Scientist: The target is a phage head-tail adaptor: MPGEITLIEQINDTETEETTIFCEVDSITQSEFEAAGQKDIKPSYKFTVWSFEYNDQTEVEYCGQRLTIYRTYQRPNEERIELYAEKRLGRR

The starting antibody Fv, numbered sequentially along each chain, is: VH: QVQLVQSGAEVKKPGASVKVSCKAFGYTFTSYAIHWVRQAPGQGLEWVGWINPYKGKSNYAQKFQGRVTMTRDTSISTAYMELSRLRSDDTAVYYCARRGASSGGFGIWGQGTMVTVSS VL: DIQMTQSPSSVSASVGDRVTIACRASESISFYLNWYQQRPGKAPQLLIYAADTLHSGVPSRFSGSGSGTDFTLTINSLQPEDFATYYCQQLESLPFTFGGGTKLEIK

Predicted starting complex, target first:
């Protein structure tokens, strides 16, 4: 479905750069089986964006949630890149 | 306020080159791609290409490949489009545009630059 | 290249009328479809993105619908400022092609 994300880059200790981009959003729920007895379900999303608008940020905000991009994937000759993101754990 | 301001009108002869500028105001220039769109008199809109100002990389529509170059100068928040080997059918208004902050469309447009190619 | 076909190429209507404008893609573009309004001598202005989402500040009399290949823009209760040319644009794949435009004229 269509959506938007804010990509976040830490420039230095006190400054961030934020860029809001259009994306396709797919909700990826971790299987309860893969959670290995864990009751916490992290929100997990796939954001499909133009690779041209992605500058290797590792943090993203979506619908008021701060998420960490833990994987990217781009097929050869594809102009879009997939960003896989999960909920940021507060202790980090 | 977010704004794109373009250079003034140009008149060129066939075979020449033209370089149009697009200066950004009111936002972090390197955070959004700049698109270039042209419109011949009385005609529709045609996408020319885009540049990522952060990395300086660009992509062009195939029909312009080899004749168009898109660059930027981040120190003055300005994007450029240069079109070479001009011919009469390159006569058009050239727009720069940026995506709206929360939208998937081109929400911010420059005022346009008329380029006239005539012998 | 994905070809975008708009119809009609022009339409005459009166203030208060309801108008629909069609846009057809030569192959599926999912929801990657924008609508723009252009008044004479002015830059285009974004109306709708993602097929059906109103851009900020756009009056609610504008609406978009469709997915895949067939899309429509609807203007309910035309106002004097709505007489302009309307363009669709796909963002599924490069180059980001526009439709040929629909000129909406006052009757």

Colleague: All structures and binding effects here are computed predictions, not laboratory measurements.

Scientist: Does light Y32N+F96Y reduce the hold on the target?

Colleague: Yes, the predicted hold is reduced, so the start remains the working design. Light Y32 hydrogen-bonds to target E24 and packs against target F22 and R80, while light F96 rests on target W50. The mutant cannot be placed reliably, and neither substitution can be blamed alone.

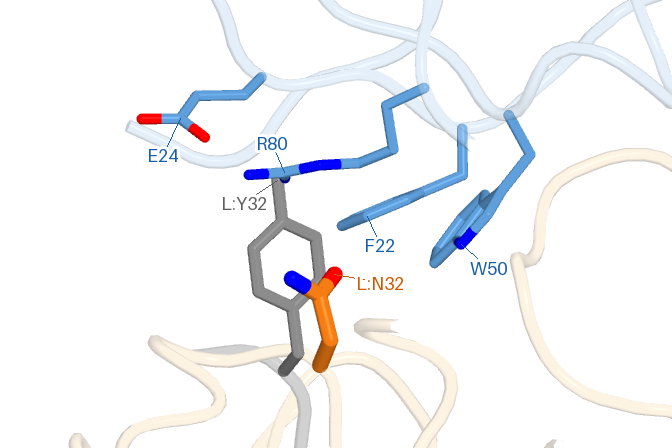
Light Y32N is shown with the old side chain gray, the new one orange, and target F22, E24, W50 and R80 blue. These views use one predicted model apiece and draw its polar contacts as dashes; the description keeps to bonds found in a majority of the models.

Scientist: Which binds more tightly, heavy A33F or the working design?

Colleague: The working design, by prediction. This CDR-H1 alanine only grazes target E53. Phenylalanine may be too bulky there, though no trustworthy pose confirms that.

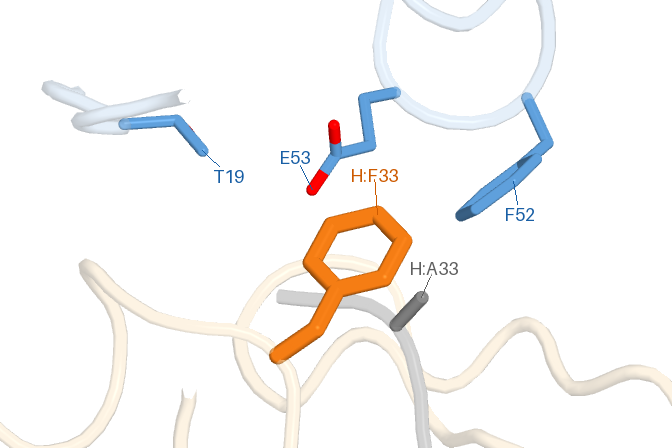
Heavy A33F is shown with target T19, F52 and E53.

Scientist: Is heavy N52M deleterious to binding?

Colleague: No, it is predicted to be neutral, and is not kept. This CDR-H2 asparagine hydrogen-bonds to target N55 and the target F52 backbone. Methionine gives up those bonds but lies against target T19, which may compensate.

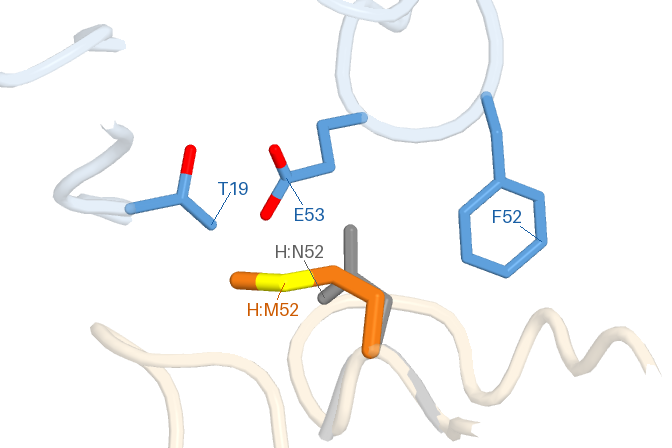
Heavy N52M is shown with target T19, F52 and E53, the old binder overlaid on the new pose.

Scientist: Is heavy W50I a gain or a loss?

Colleague: A wash in the predictions, so tryptophan stays. From CDR-H2 it packs against target W50 and F52. The smaller isoleucine retains target F52, which seems to be enough hydrophobic contact here.

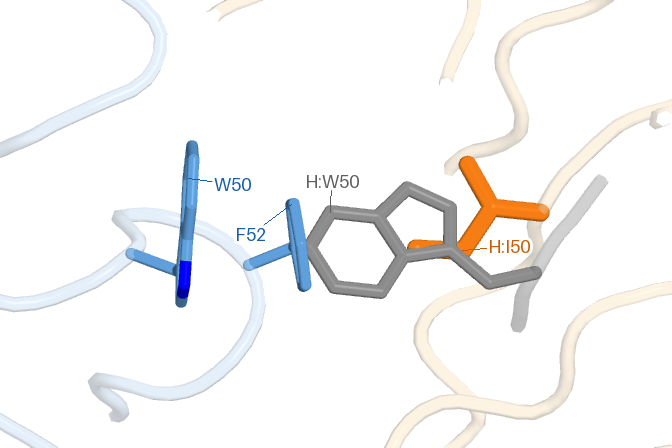
Heavy W50I is shown with target W50 and F52.

Scientist: Would heavy K57Y make the binder better?

Colleague: Probably not; predicted binding is unchanged, and lysine stays. It leans on target F52 from CDR-H2, whereas tyrosine only brushes that ring, suggesting the contact matters little.

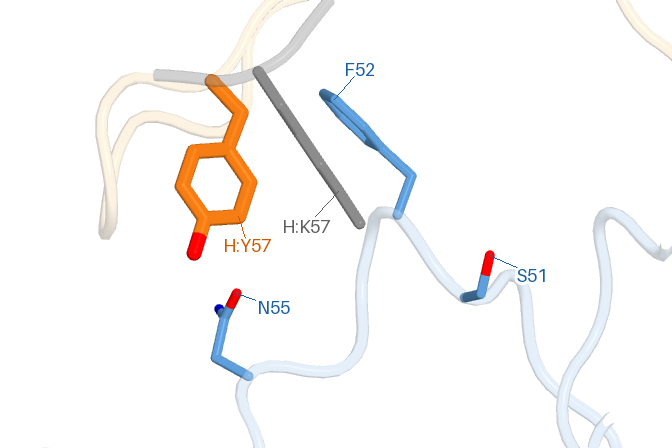
Heavy K57Y is shown with target S51, F52 and N55.

Scientist: Would light F31L be a stronger or weaker candidate?

Colleague: Neither; it is modelled as equivalent and set aside. The CDR-L1 phenylalanine covers target M1, P2 and E24. Leucine makes no lasting contact, and light E92 loses its backbone hydrogen bond to target R80. The contacts don't explain this tolerance.

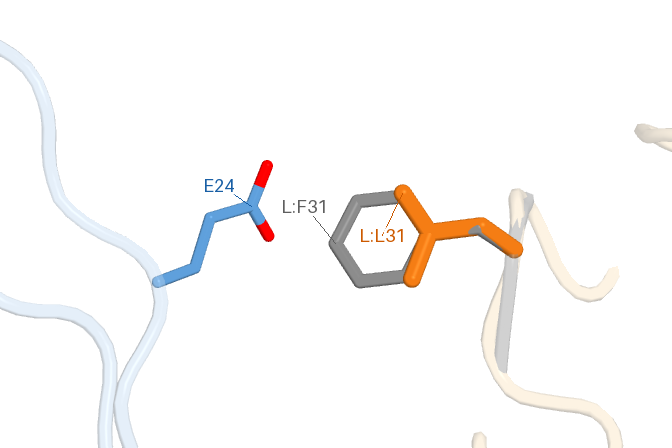
Light F31L is shown with target E24, the old binder overlaid on the new pose.

Scientist: Does heavy R99S reduce the hold?

Colleague: No, the predicted hold becomes far firmer, making this the working design. The CDR-H3 arginine forms a salt bridge with target E53, hydrogen-bonds to the target T20 backbone and packs against target I21 and F22. Serine simply hydrogen-bonds to target E53, and the pose shifts. Heavy T28 now bonds to target E17, while heavy Y32 meets target T19 and bonds to the target T20 backbone. Heavy W50 leaves target W50, and heavy K57 and N59 leave target F52. Plausibly, the long arginine keeps CDR-H1 from settling against these target strands despite its own good contacts.

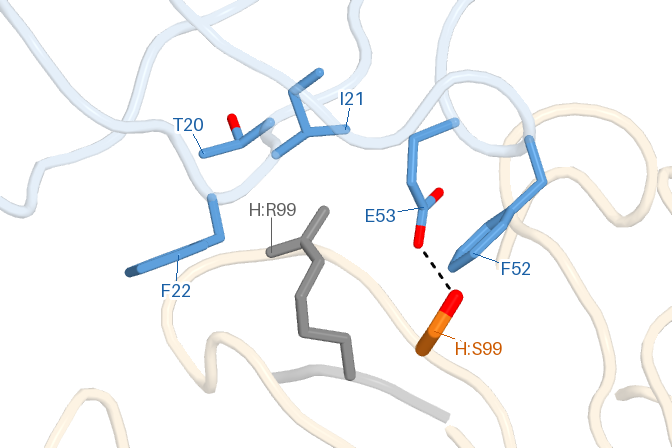
Heavy R99S is shown with target T20, I21, F22, F52 and E53.

Scientist: Which binds more tightly, light L91E or the working design?

Colleague: The working design, by a wide predicted margin. This CDR-L3 leucine sits against target W50, its backbone bonding to target R80. The mutant has no dependable pose, but burying a charge beside that tryptophan could be costly.

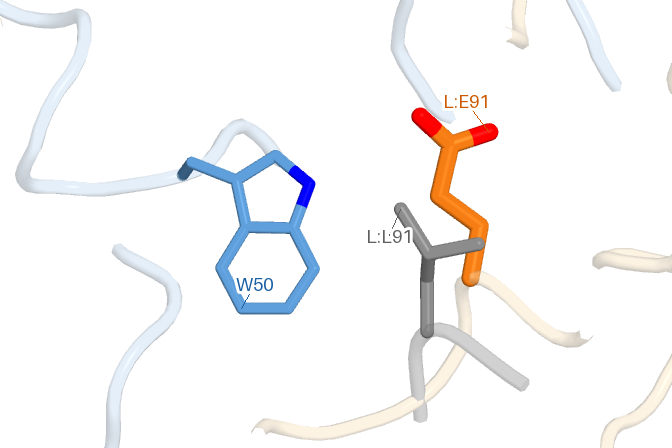
Light L91E is shown with target W50.

Scientist: Is heavy T28N + light T53R deleterious?

Colleague: No, it is predicted to be advantageous, and both substitutions carry forward. In CDR-H1, asparagine preserves threonine's hydrogen bond to target E17, with less packing. In CDR-L2, where threonine has no consistent contact, the longer arginine reaches target P2, packing against it and bonding to its backbone. Hydrogen bonds from heavy S31 to target E17 and heavy G100 to target E53 disappear. The added reach may help, but neither substitution is tested alone.

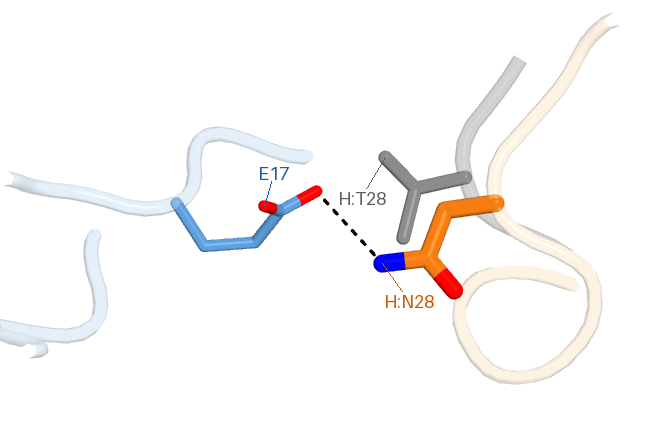
Heavy T28N is shown with target E17.

Scientist: Is heavy S103Y a gain or a loss?

Colleague: A predicted loss, so serine stays. It skims target F22 from CDR-H3, whereas tyrosine packs against target P2, G3 and F22. Hydrogen bonds appear elsewhere, but heavy Y32 loses its bond to target T20 and light A50 leaves target P2. The ring may displace more valuable contacts than it adds.

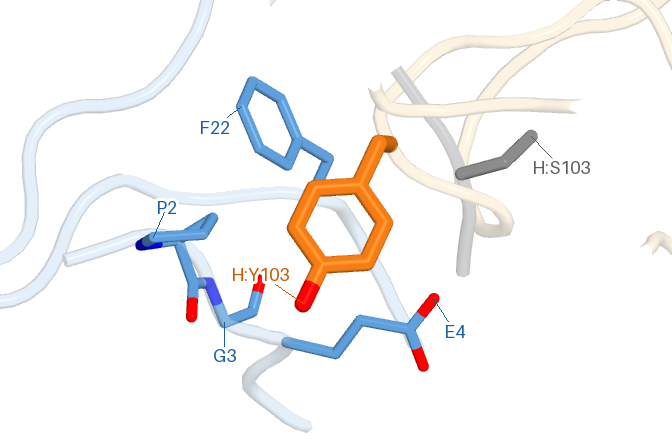
Heavy S103Y is shown with target P2, G3, E4 and F22.

Scientist: Would heavy S102G make the binder better?

Colleague: Probably, yes; predicted binding improves, and glycine joins the working design. Serine lightly touches target E4, T20 and F22; glycine also grazes target G3 and I21. Such faint contacts explain little, though glycine's flexibility may let CDR-H3 fit more comfortably.

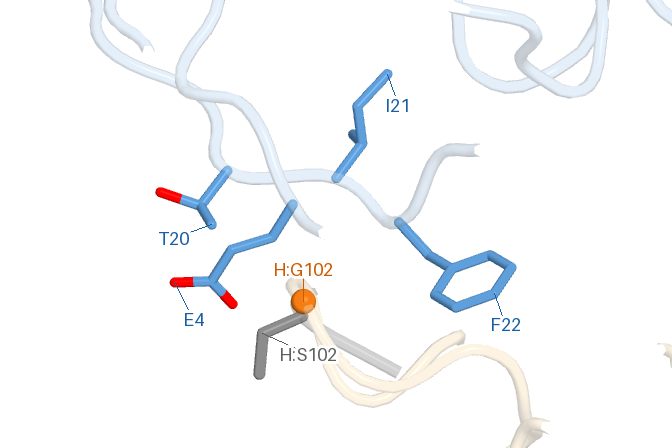
Heavy S102G is shown with target E4, T20, I21 and F22.

Scientist: Would light L91T be stronger or weaker?

Colleague: Neither, by prediction, so leucine stays. It now only brushes target W50 and R80, as does threonine. Light L94 gains packing against target W50, perhaps offsetting lost hydrogen bonds from heavy Y54 to target E9 and heavy A101 to target F22.

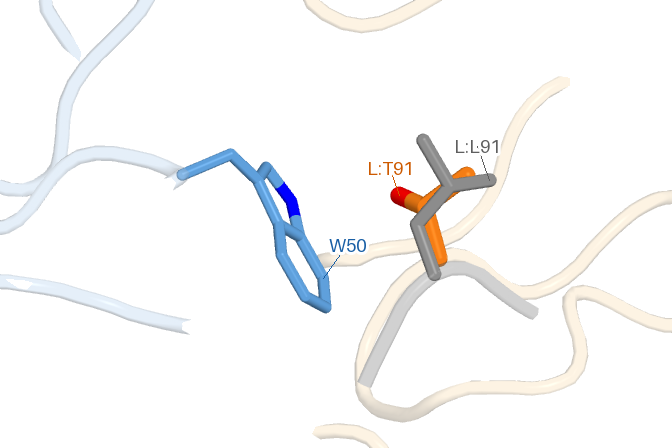
Light L91T is shown with target W50.

Scientist: Does heavy Y54K reduce the hold?

Colleague: No, the predicted hold is unaffected, and tyrosine stays. In CDR-H2, lysine replaces its hydrogen bond to target E9 with a salt bridge and still packs against target N55, apparently an even trade.

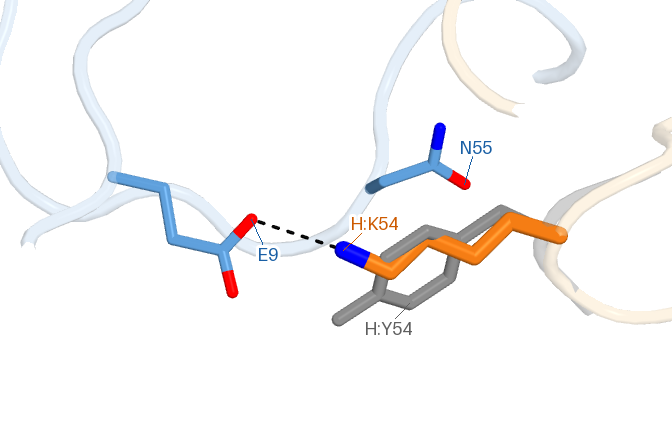
Heavy Y54K is shown with target E9 and N55.

Scientist: Which binds more tightly, light Y32D or the working design?

Colleague: The working design is predicted to bind far more tightly. The CDR-L1 tyrosine hydrogen-bonds to target E24 and rests against target R80. Aspartate forms a salt bridge with that arginine but loses the bond to the glutamate, which it may repel. Light F31 also leaves target F22.

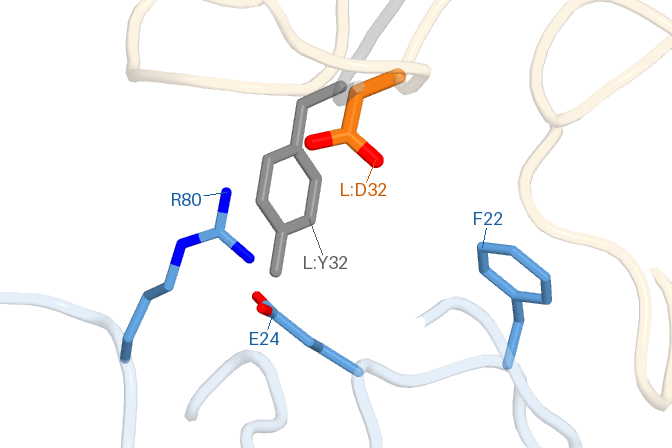
Light Y32D is shown with target F22, E24 and R80.

Scientist: Is light Y32W deleterious?

Colleague: Yes, deleterious in the predictions, so tyrosine stays. Tryptophan packs against target F22 and C23 instead of engaging target E24 and R80, and light F31 again leaves target F22. An aromatic ring alone seems insufficient. As with aspartate, heavy Y54 and A101 lose their hydrogen bonds, but that also happens in the neutral light L91T.

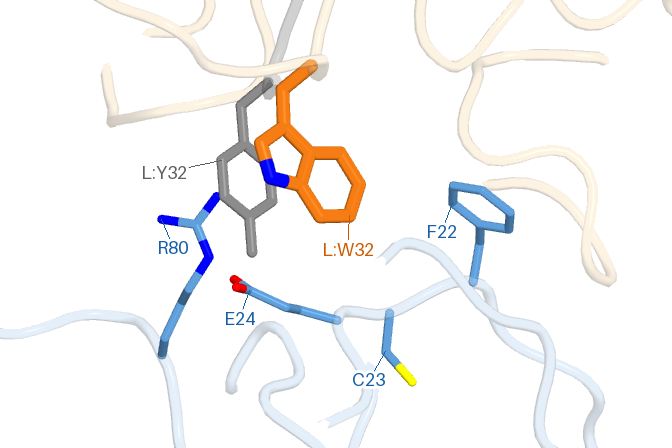
Light Y32W is shown with target F22, C23, E24 and R80.

Scientist: Which design is best overall?

Colleague: Heavy T28N+R99S+S102G with light T53R, predicted to bind far better than the start, with a confidently modelled interface: VH: QVQLVQSGAEVKKPGASVKVSCKAFGYNFTSYAIHWVRQAPGQGLEWVGWINPYKGKSNYAQKFQGRVTMTRDTSISTAYMELSRLRSDDTAVYYCARSGAGSGGFGIWGQGTMVTVSS VL: DIQMTQSPSSVSASVGDRVTIACRASESISFYLNWYQQRPGKAPQLLIYAADRLHSGVPSRFSGSGSGTDFTLTINSLQPEDFATYYCQQLESLPFTFGGGTKLEIK

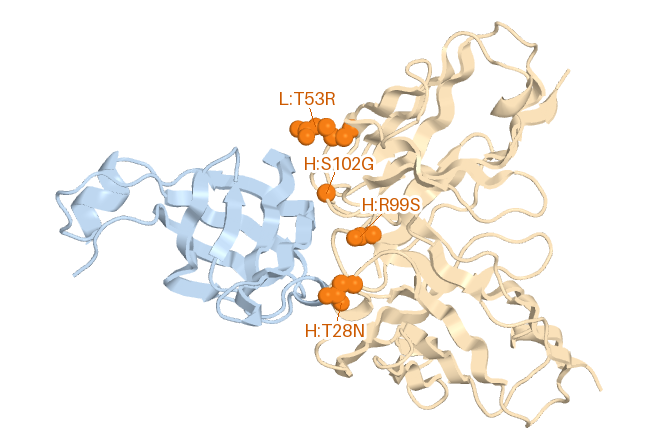
The final complex shows the target pale blue, the binder pale orange, and side chains differing from the start as orange spheres.

Scientist: What does this target want from a binder?

Colleague: The predictions favor hydrophobic cover for target F22 from light F31, Y49 and A50, and for target F52 from heavy A33, H35 and W50 and light F96. Around these, they favor polar partners: heavy N28 for target E17, heavy K55 for target D56, light E92 for target R80, and especially light Y32 for target E24. Heavy Y32 and A101 bond to the target backbone at T20 and F22, while light R53 reaches target P2. Single substitutions tried in CDR-H2 make little difference.

They also favor small residues at heavy 99 and 102. They disfavor bulky rings at heavy 33 and 103, tryptophan at light 32, and above all acidic side chains at light 32 and 91.